Student: Which surface of the target, the Hpt domain protein from Desulfovibrio vulgaris, does this 77-residue minibinder cover?

Target: MATLDVQVVLDRLHGDRAFLGELYETFLEDFERRMSRMTADFSSGDREALARQAHSLKGAAATIGATDLHLAAASLDALCRNRQEDEIPGQWGKVVHAAQDARDAMLAWLAEERAAAGSPANS

Starting binder: MVTPEEAEKLFGDPFAAVIFSLVAKVKRVFESGKVSEKKAREWVEEIAGHLLKNSKKSKSKKDAAIRRLGYEELKKL

Co-folded model of the target and the binder:
């Protein structure tokens, strides 16, 4: 799944779904702080800071399986570094959209896991 | 304390930063005093257990080392 490739990350965690859940929850908590910081960097016009944040998001997104977000962040990073000012606002919008989609996918996965964990299978 | 940024640099892998963001969160909650010591210790032990178990299963020496270092950071608590 290009929005969130759960299985690739789960394989790296040797099938430990609870561990993946903890990683997703941590990413989601950092997400709000990260998006707030990136919004401020975008609004201030600080393209060097925005590039650094986009580069960081690119790496994090790739490792957590958020492929669309990874690609969007990589493009924003490149636009900022190359000073392609006319394209930056549009690409920023794509990053925000991809980040929201990744967040929603992680929340949905966590909700499904909580429902499964609450099942009375062992009681 | 190894930060997520230091872990990424040490291992050359953004995955280390993701793992150590969780480790840092666990340490922060434990040190905060905002949850009971019993509950905080249970969570430390849970996450340390995940790290150790995953380290032992890893075929990659780097992935095993990342998880083992996270485990050792939590054992200090």
């Amino acid at each position: 799944m290009a929005t969130l490739d759960v299985q690739v990350v789960l394989d790296r965690l040797h099938g430990d779904r609870a561990f993946l859940g903890e990683l997703y929850e941590t990413f989601l908590e950092d997400f709000e702080r990260r998006m707030s910081r990136m919004t401020a960097d975008f609004s201030s016009g600080d393209r060097e800071a925005l590039a650094r944040q986009a580069h960081s998001l690119k790496g994090a997104a790739a490792t957590i399986g958020a492929t669309d977000l990874h690609l969007a962040a990589a493009s924003l990073d490149a636009l900022c570094r190359n000073r392609q000012e006319d394209e930056i606002p549009g690409q920023w919008g794509k990053v925000v959209h991809a980040a929201q989609d990744a967040r929603d996918a992680m929340l949905a996965w966590l909700a499904e896991e909580r429902a499964a964990a609450g099942s009375p299978a062992n009681s | 304390m190894v930060t997520p940024e230091e872990a990424e640099k040490l291992f050359g892998d953004p995955f280390a930063a993701v793992i150590f963001s969780l480790v840092a969160k666990v340490k922060r909650v434990f040190e905060s005093g905002k949850v009971s010591e019993k509950k905080a210790r249970e969570w430390v032990e849970e996450i340390a257990g995940h790290l150790l178990k995953n380290s032992k299963k890893s075929k990659s020496k780097k992935d095993a080392a990342i998880r083992r270092l996270g485990y050792e950071e939590l054992k200090k608590l």

Tutor: A mostly helical one. The target's Leu13, Phe19, Leu23 and Ile64 form a nonpolar patch, bordered by Arg12, His14, Asp16, Glu22, Glu29 and Thr63. All structures and outcomes here are computed, and none has been measured. Each round makes replacements in the current lead, initially the starting binder, and is judged against it.

Student: What comes of Lys25 to Thr, His50 to Arg and Ser58 to Ile?

Tutor: On the target, Lys25 touches Thr26 and forms a salt bridge with Glu29, His50 hydrogen-bonds to Asp16 and meets Phe19, and Ser58 hydrogen-bonds to His14. The variant is predicted to bind much worse. It has no reliable pose, and the three replacements cannot be judged separately.

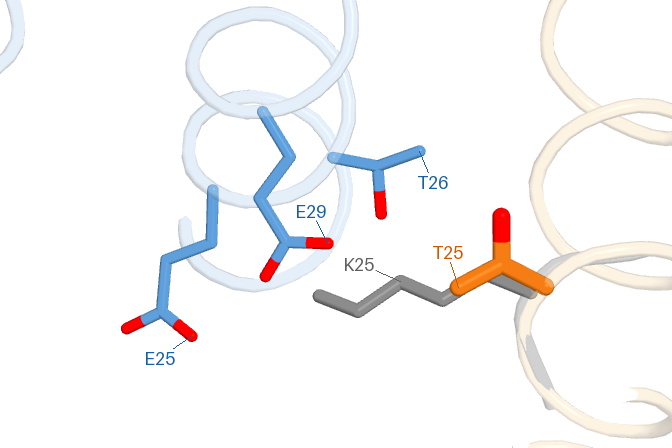
Lys25 to Thr, overlaid on the earlier pose near target Glu25, Thr26 and Glu29, with the old side chain gray, the new orange and target residues blue. The close-ups each come from a single predicted structure, whose polar contacts are dashed; the description keeps to bonds found in a majority of the models.

Student: And Leu22 to Met with Ser58 to Glu?

Tutor: Leu22 nestles among the target's Phe19, Glu22, Leu23 and Thr26, while Ser58 bonds to its His14. This pair ranks far lower. Its placement is uncertain, and either disturbed packing or a lost hydrogen bond could be responsible.

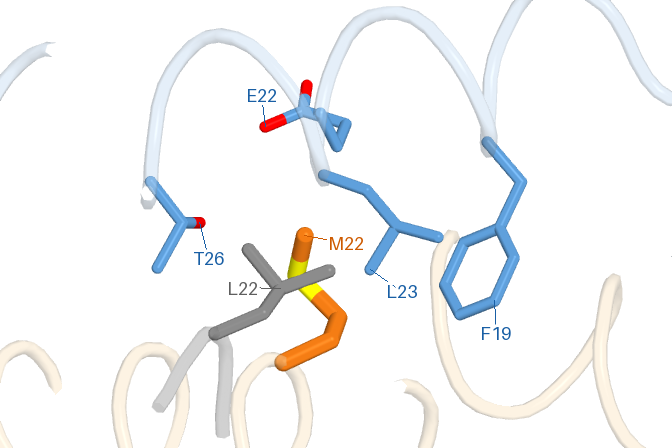
Leu22 to Met among target Phe19, Glu22, Leu23 and Thr26.

Student: What about Ile47 to Val, Ser58 to Gly and Asp63 to Glu?

Tutor: Ile47 rests against target Glu22, Ser58 bonds to target His14, and Asp63 pairs with target Arg12. The combination is expected to reduce affinity sharply, and no dependable complex emerges. Every round so far removes Ser58, which casts suspicion on that change without isolating it.

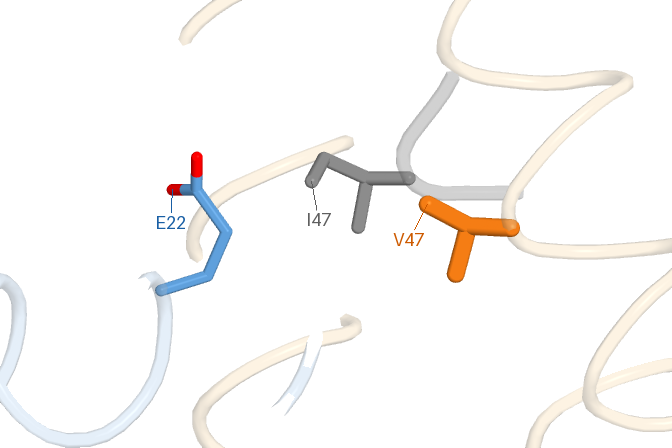
Ile47 to Val beside target Glu22.

Student: How do Asp13 to Glu and Lys25 to Tyr fare?

Tutor: Both original residues form salt bridges, Asp13 with target Arg12 and Lys25 with target Glu29. The result ranks far lower, with its pose unresolved. Glutamate keeps the charge but lengthens the reach, while tyrosine drops the charge, and either might matter.

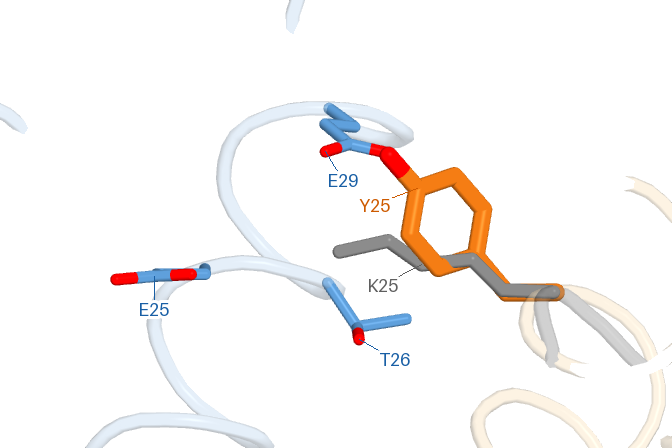
Lys25 to Tyr, overlaid on the earlier pose near target Glu25, Thr26 and Glu29.

Student: And Asp13 to Tyr alone?

Tutor: That exchanges the loop residue paired with target Arg12. Binding is predicted to be much worse, with no trustworthy pose. A bulky neutral ring probably cannot stand in for a small acid beside arginine.

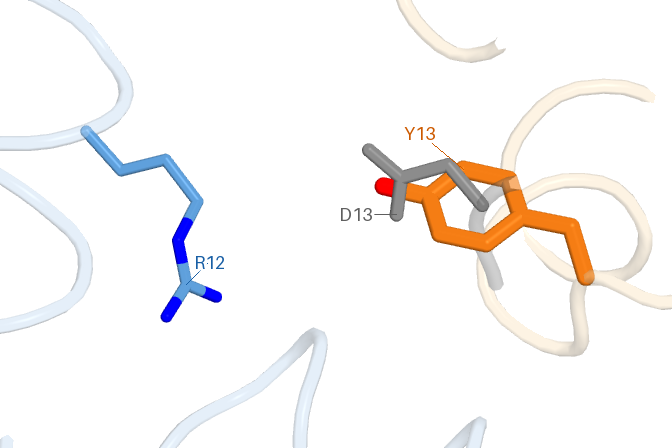
Asp13 to Tyr beside target Arg12.

Student: What happens with Leu10 to Lys and Gly70 to Ala?

Tutor: Neither original residue consistently touches the target. The pair ranks higher and becomes the current lead. The new residues make no steady contact either, but the binder's Phe15 gains target Leu13, and its Val18 gains target Leu23 and Ala60. Meanwhile, binder Leu22 loses target Thr26, and binder Asn54 loses target Leu13 and Phe19. Alanine favors helices more than glycine and lysine suits solvent, so the effect may come through the fold, though neither can be credited alone.

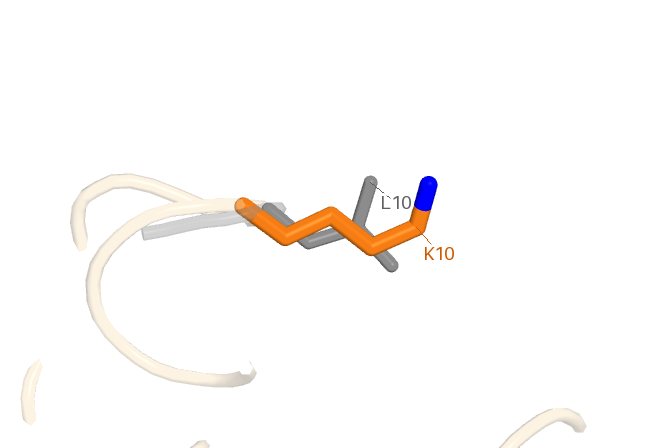
Leu10 to Lys, with no target residue near enough to draw.

Student: What does Lys57 to Asn do?

Tutor: Lys57 lies against target His14. The replacement is expected to enhance affinity and joins the current lead. Asparagine only grazes His14, so the contacts do not explain the gain.

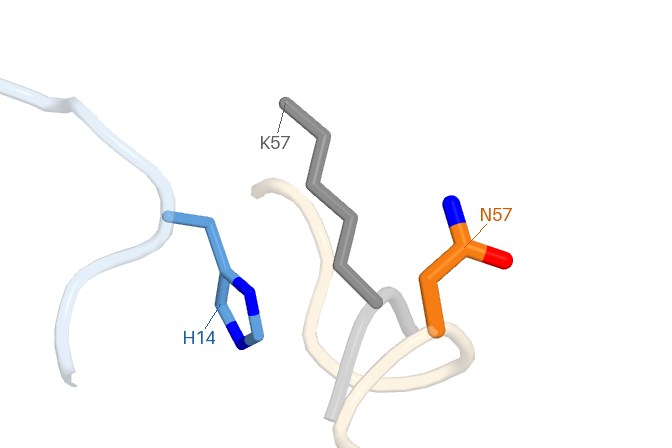
Lys57 to Asn beside target His14.

Student: And Asn54 to Leu?

Tutor: Asn54 also leans on target His14. This variant is predicted to bind much worse, even though leucine touches the target's Leu13, His14 and Phe19. Binder Arg67 also ends up near the like-charged target Arg12. Leucine's side chain cannot hydrogen-bond, as Asn54 does with target Asp16 in the starting design, so this spot may need polarity more than extra packing.

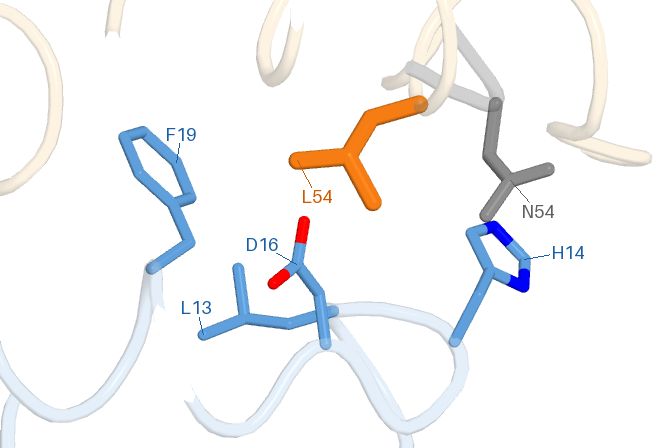
Asn54 to Leu near target Leu13, His14, Asp16 and Phe19.

Student: How about Arg67 to Phe?

Tutor: Arg67 only brushes the target's Arg12, Leu13, His14 and Phe19. The ranking is essentially unchanged, so arginine stays. The new ring and binder Asn54 both settle against target Leu13 and Phe19, but binder Val18 loses target Leu23 and binder Ile19 loses target Phe19. Gains and losses may cancel.

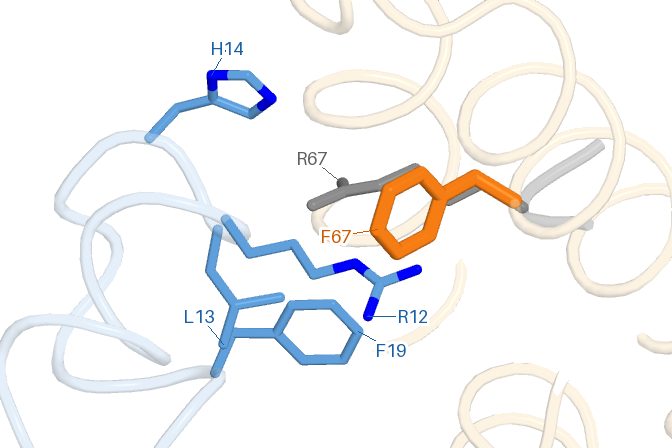
Arg67 to Phe near target Arg12, Leu13, His14 and Phe19.

Student: Suppose Arg67 to Phe comes with Asn57 to Lys?

Tutor: Asn57 skims target His14, and Arg67 has those same faint contacts. Predicted binding is about level, and neither replacement is kept. Lysine meets His14 and the ring meets target Leu13 and Phe19. Binder Lys53 pairs with target Asp16, and binder Asn54 gains target Leu13 and a hydrogen bond to His14, while binder Ile19 again loses Phe19. This may be another even trade.

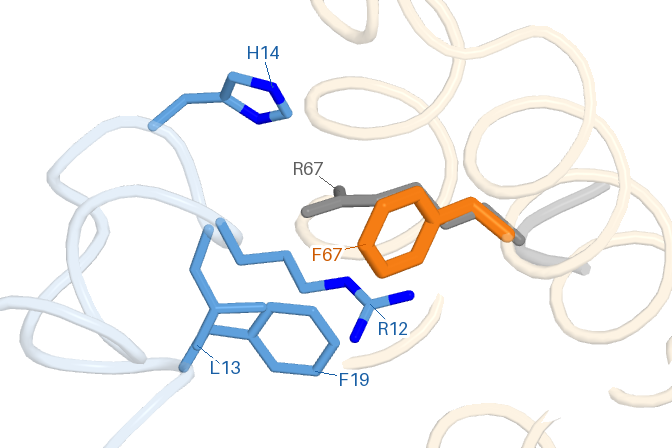
Arg67 to Phe in this pair, near target Arg12, Leu13, His14 and Phe19.

Student: What about Lys53 to Arg?

Tutor: In the current lead, Lys53 has no lasting target contact. The variant ranks lower. Arginine just reaches target Asp16, and binder Asn54 gains target Leu13, neither of which accounts for the drop.

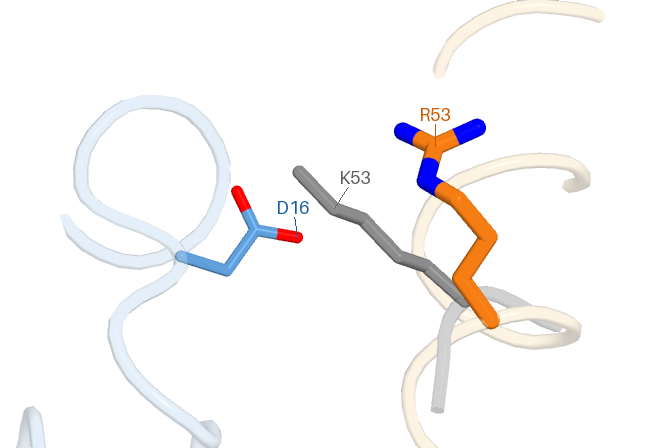
Lys53 to Arg near target Asp16.

Student: And Pro14 to Leu?

Tutor: Pro14 sits against target Gly59. The replacement is expected to reduce affinity greatly and leaves no credible pose. Glycine allows a close approach that leucine may obstruct, and proline may also help shape the start of the binder's second helix.

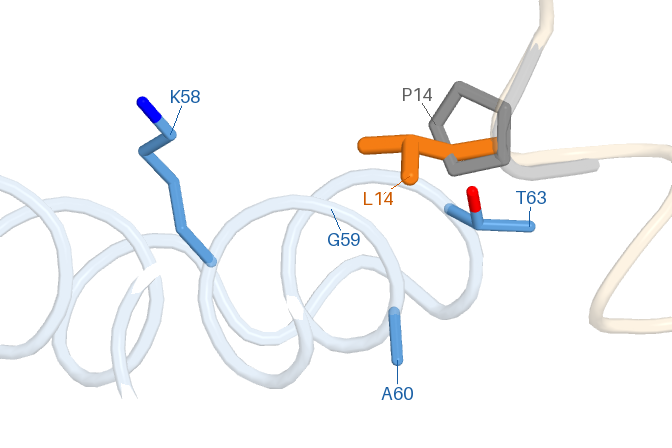
Pro14 to Leu, overlaid on the earlier pose near target Lys58, Gly59, Ala60 and Thr63.

Student: What follows from Arg28 to Tyr, Glu46 to His and Lys53 to Arg?

Tutor: Arg28 forms a salt bridge with target Glu29, Glu46 sits near the like-charged target Glu22, and Lys53 has no steady partner. Together the replacements rank far lower. Histidine hardly reaches Glu22, and the other two hold no contact. Losing the salt bridge may outweigh any relief of repulsion, though Lys53 to Arg is also unfavorable alone.

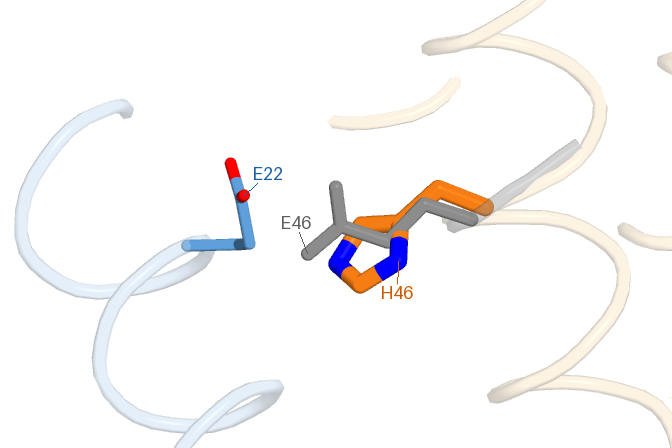
Glu46 to His beside target Glu22.

Student: And Trp43 to Arg, His50 to Met and Leu51 to Met?

Tutor: Trp43 hydrogen-bonds to target Glu22, His50 hydrogen-bonds to target Asp16, and both His50 and Leu51 contact target Phe19. The trio is predicted to bind much worse. Arginine does pair with Glu22, and both methionines and binder Asn54 touch Phe19, with Met50 also reaching target Ala18 and Glu22. The Asp16 bond is gone, however, and flexible chains may hold this face less firmly than rings. The blame cannot be divided.

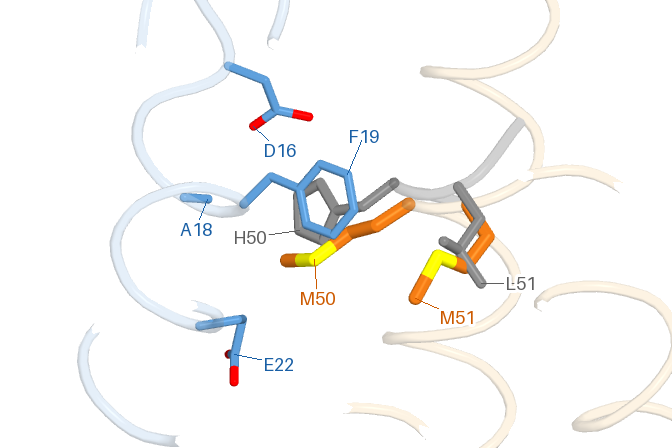
His50 to Met and Leu51 to Met near target Asp16, Ala18, Phe19 and Glu22.

Student: What does Lys25 to Tyr do by itself?

Tutor: Lys25 lies along the target's Thr26 and Glu29. Expected affinity falls steeply, and the binder has no settled placement. This acidic edge probably prefers a flexible, positive side chain, which fits the earlier threonine and tyrosine variants too.

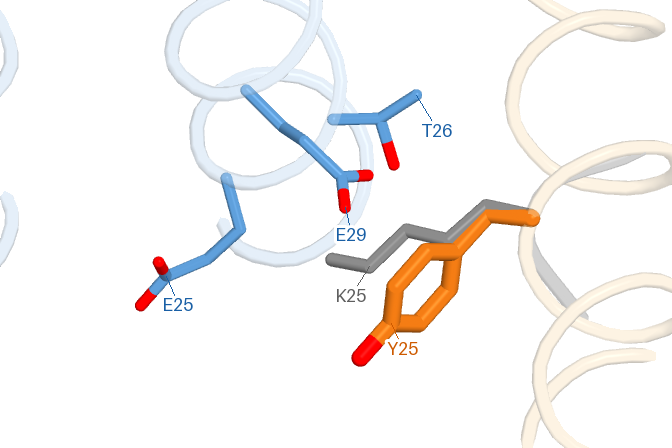
Lys25 to Tyr alone, overlaid on the earlier pose near target Glu25, Thr26 and Glu29.

Student: How about Ala48 to Lys, Lys53 to Arg and Arg67 to Leu?

Tutor: Ala48 and Lys53 lack steady target contacts, and Arg67 only skirts the region around target Arg12 and Phe19. This set is predicted to bind better, and all three enter the current lead. Leu67 rests on Phe19 and binder Asn54 regains target Leu13 and Phe19, while Lys48 and Arg53 hold no contact. Leucine may fit without displacing neighboring contacts as phenylalanine seems to, but no replacement is isolated here. Arg53 is carried along despite ranking lower alone.

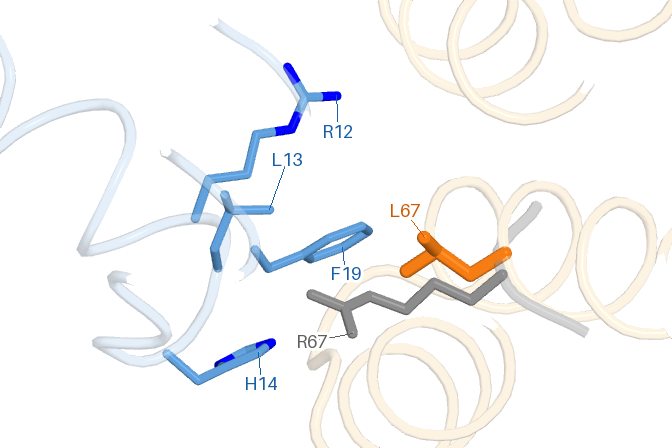
Arg67 to Leu near target Arg12, Leu13, His14 and Phe19.

Student: And Glu8 to Asp?

Tutor: Glu8 makes glancing contact with target His55. The ranking holds about steady, so glutamate remains. The shorter acid loses that contact, suggesting it contributes little.

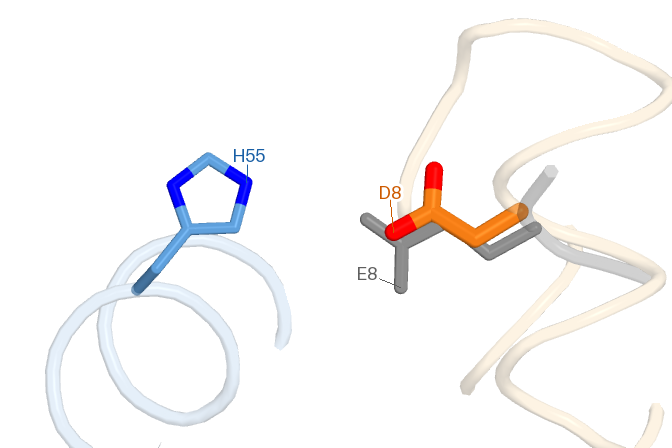
Glu8 to Asp near target His55.

Student: What about Asn57 to Arg?

Tutor: In the current lead, Asn57 rests against target His14. Predicted binding is much the same, and asparagine stays. Arginine keeps that contact, so its length and charge apparently add little.

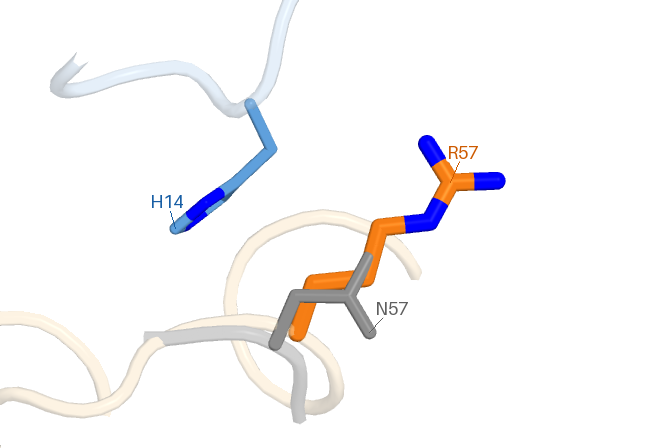
Asn57 to Arg beside target His14.

Student: Which design comes out best overall?

Tutor: The one carrying Leu10 to Lys, Ala48 to Lys, Lys53 to Arg, Lys57 to Asn, Arg67 to Leu and Gly70 to Ala. It is predicted to bind far better than the start, with a confidently modelled interface.

Final binder: MVTPEEAEKKFGDPFAAVIFSLVAKVKRVFESGKVSEKKAREWVEEIKGHLLRNSKNSKSKKDAAILRLAYEELKKL

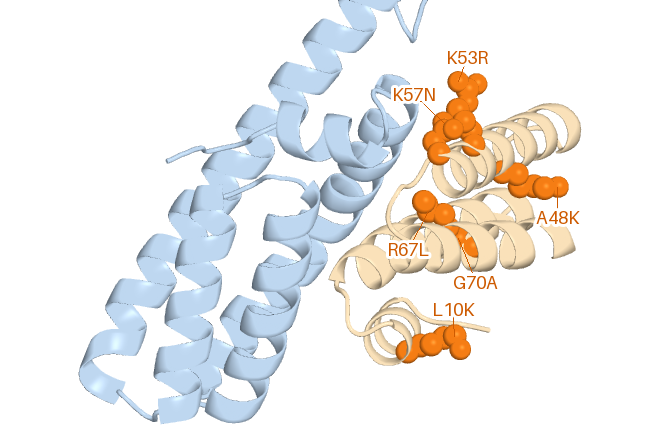
The whole final complex, with the target pale blue, the binder pale orange and side chains that differ from the start as orange spheres.

Student: So what does this target want from a binder?

Tutor: The predictions favor a nonpolar center with a matching polar rim. The binder's Phe15, Val18, Ile19, Leu22, Leu51 and Leu67 cover the target's Leu13, Phe19, Leu23, Ala60 and Thr63, and compact Pro14 fits against its Gly59.

Around them, the favored design places acids at binder positions 13 and 63 facing target Arg12, and positive residues at 25 and 28 facing target Glu29. Binder His50 and Asn54 hydrogen-bond to target Asp16, and binder Trp43 to target Glu22. Support is clearest for Asp13, Pro14, Lys25 and Asn54, since each is replaced on its own.

The predictions argue against tyrosine at 13 or 25 and leucine at 14 or 54, and more tentatively against removing Ser58. They also warn against chasing contacts for their own sake, since a side chain can touch more of this target and still rank much lower.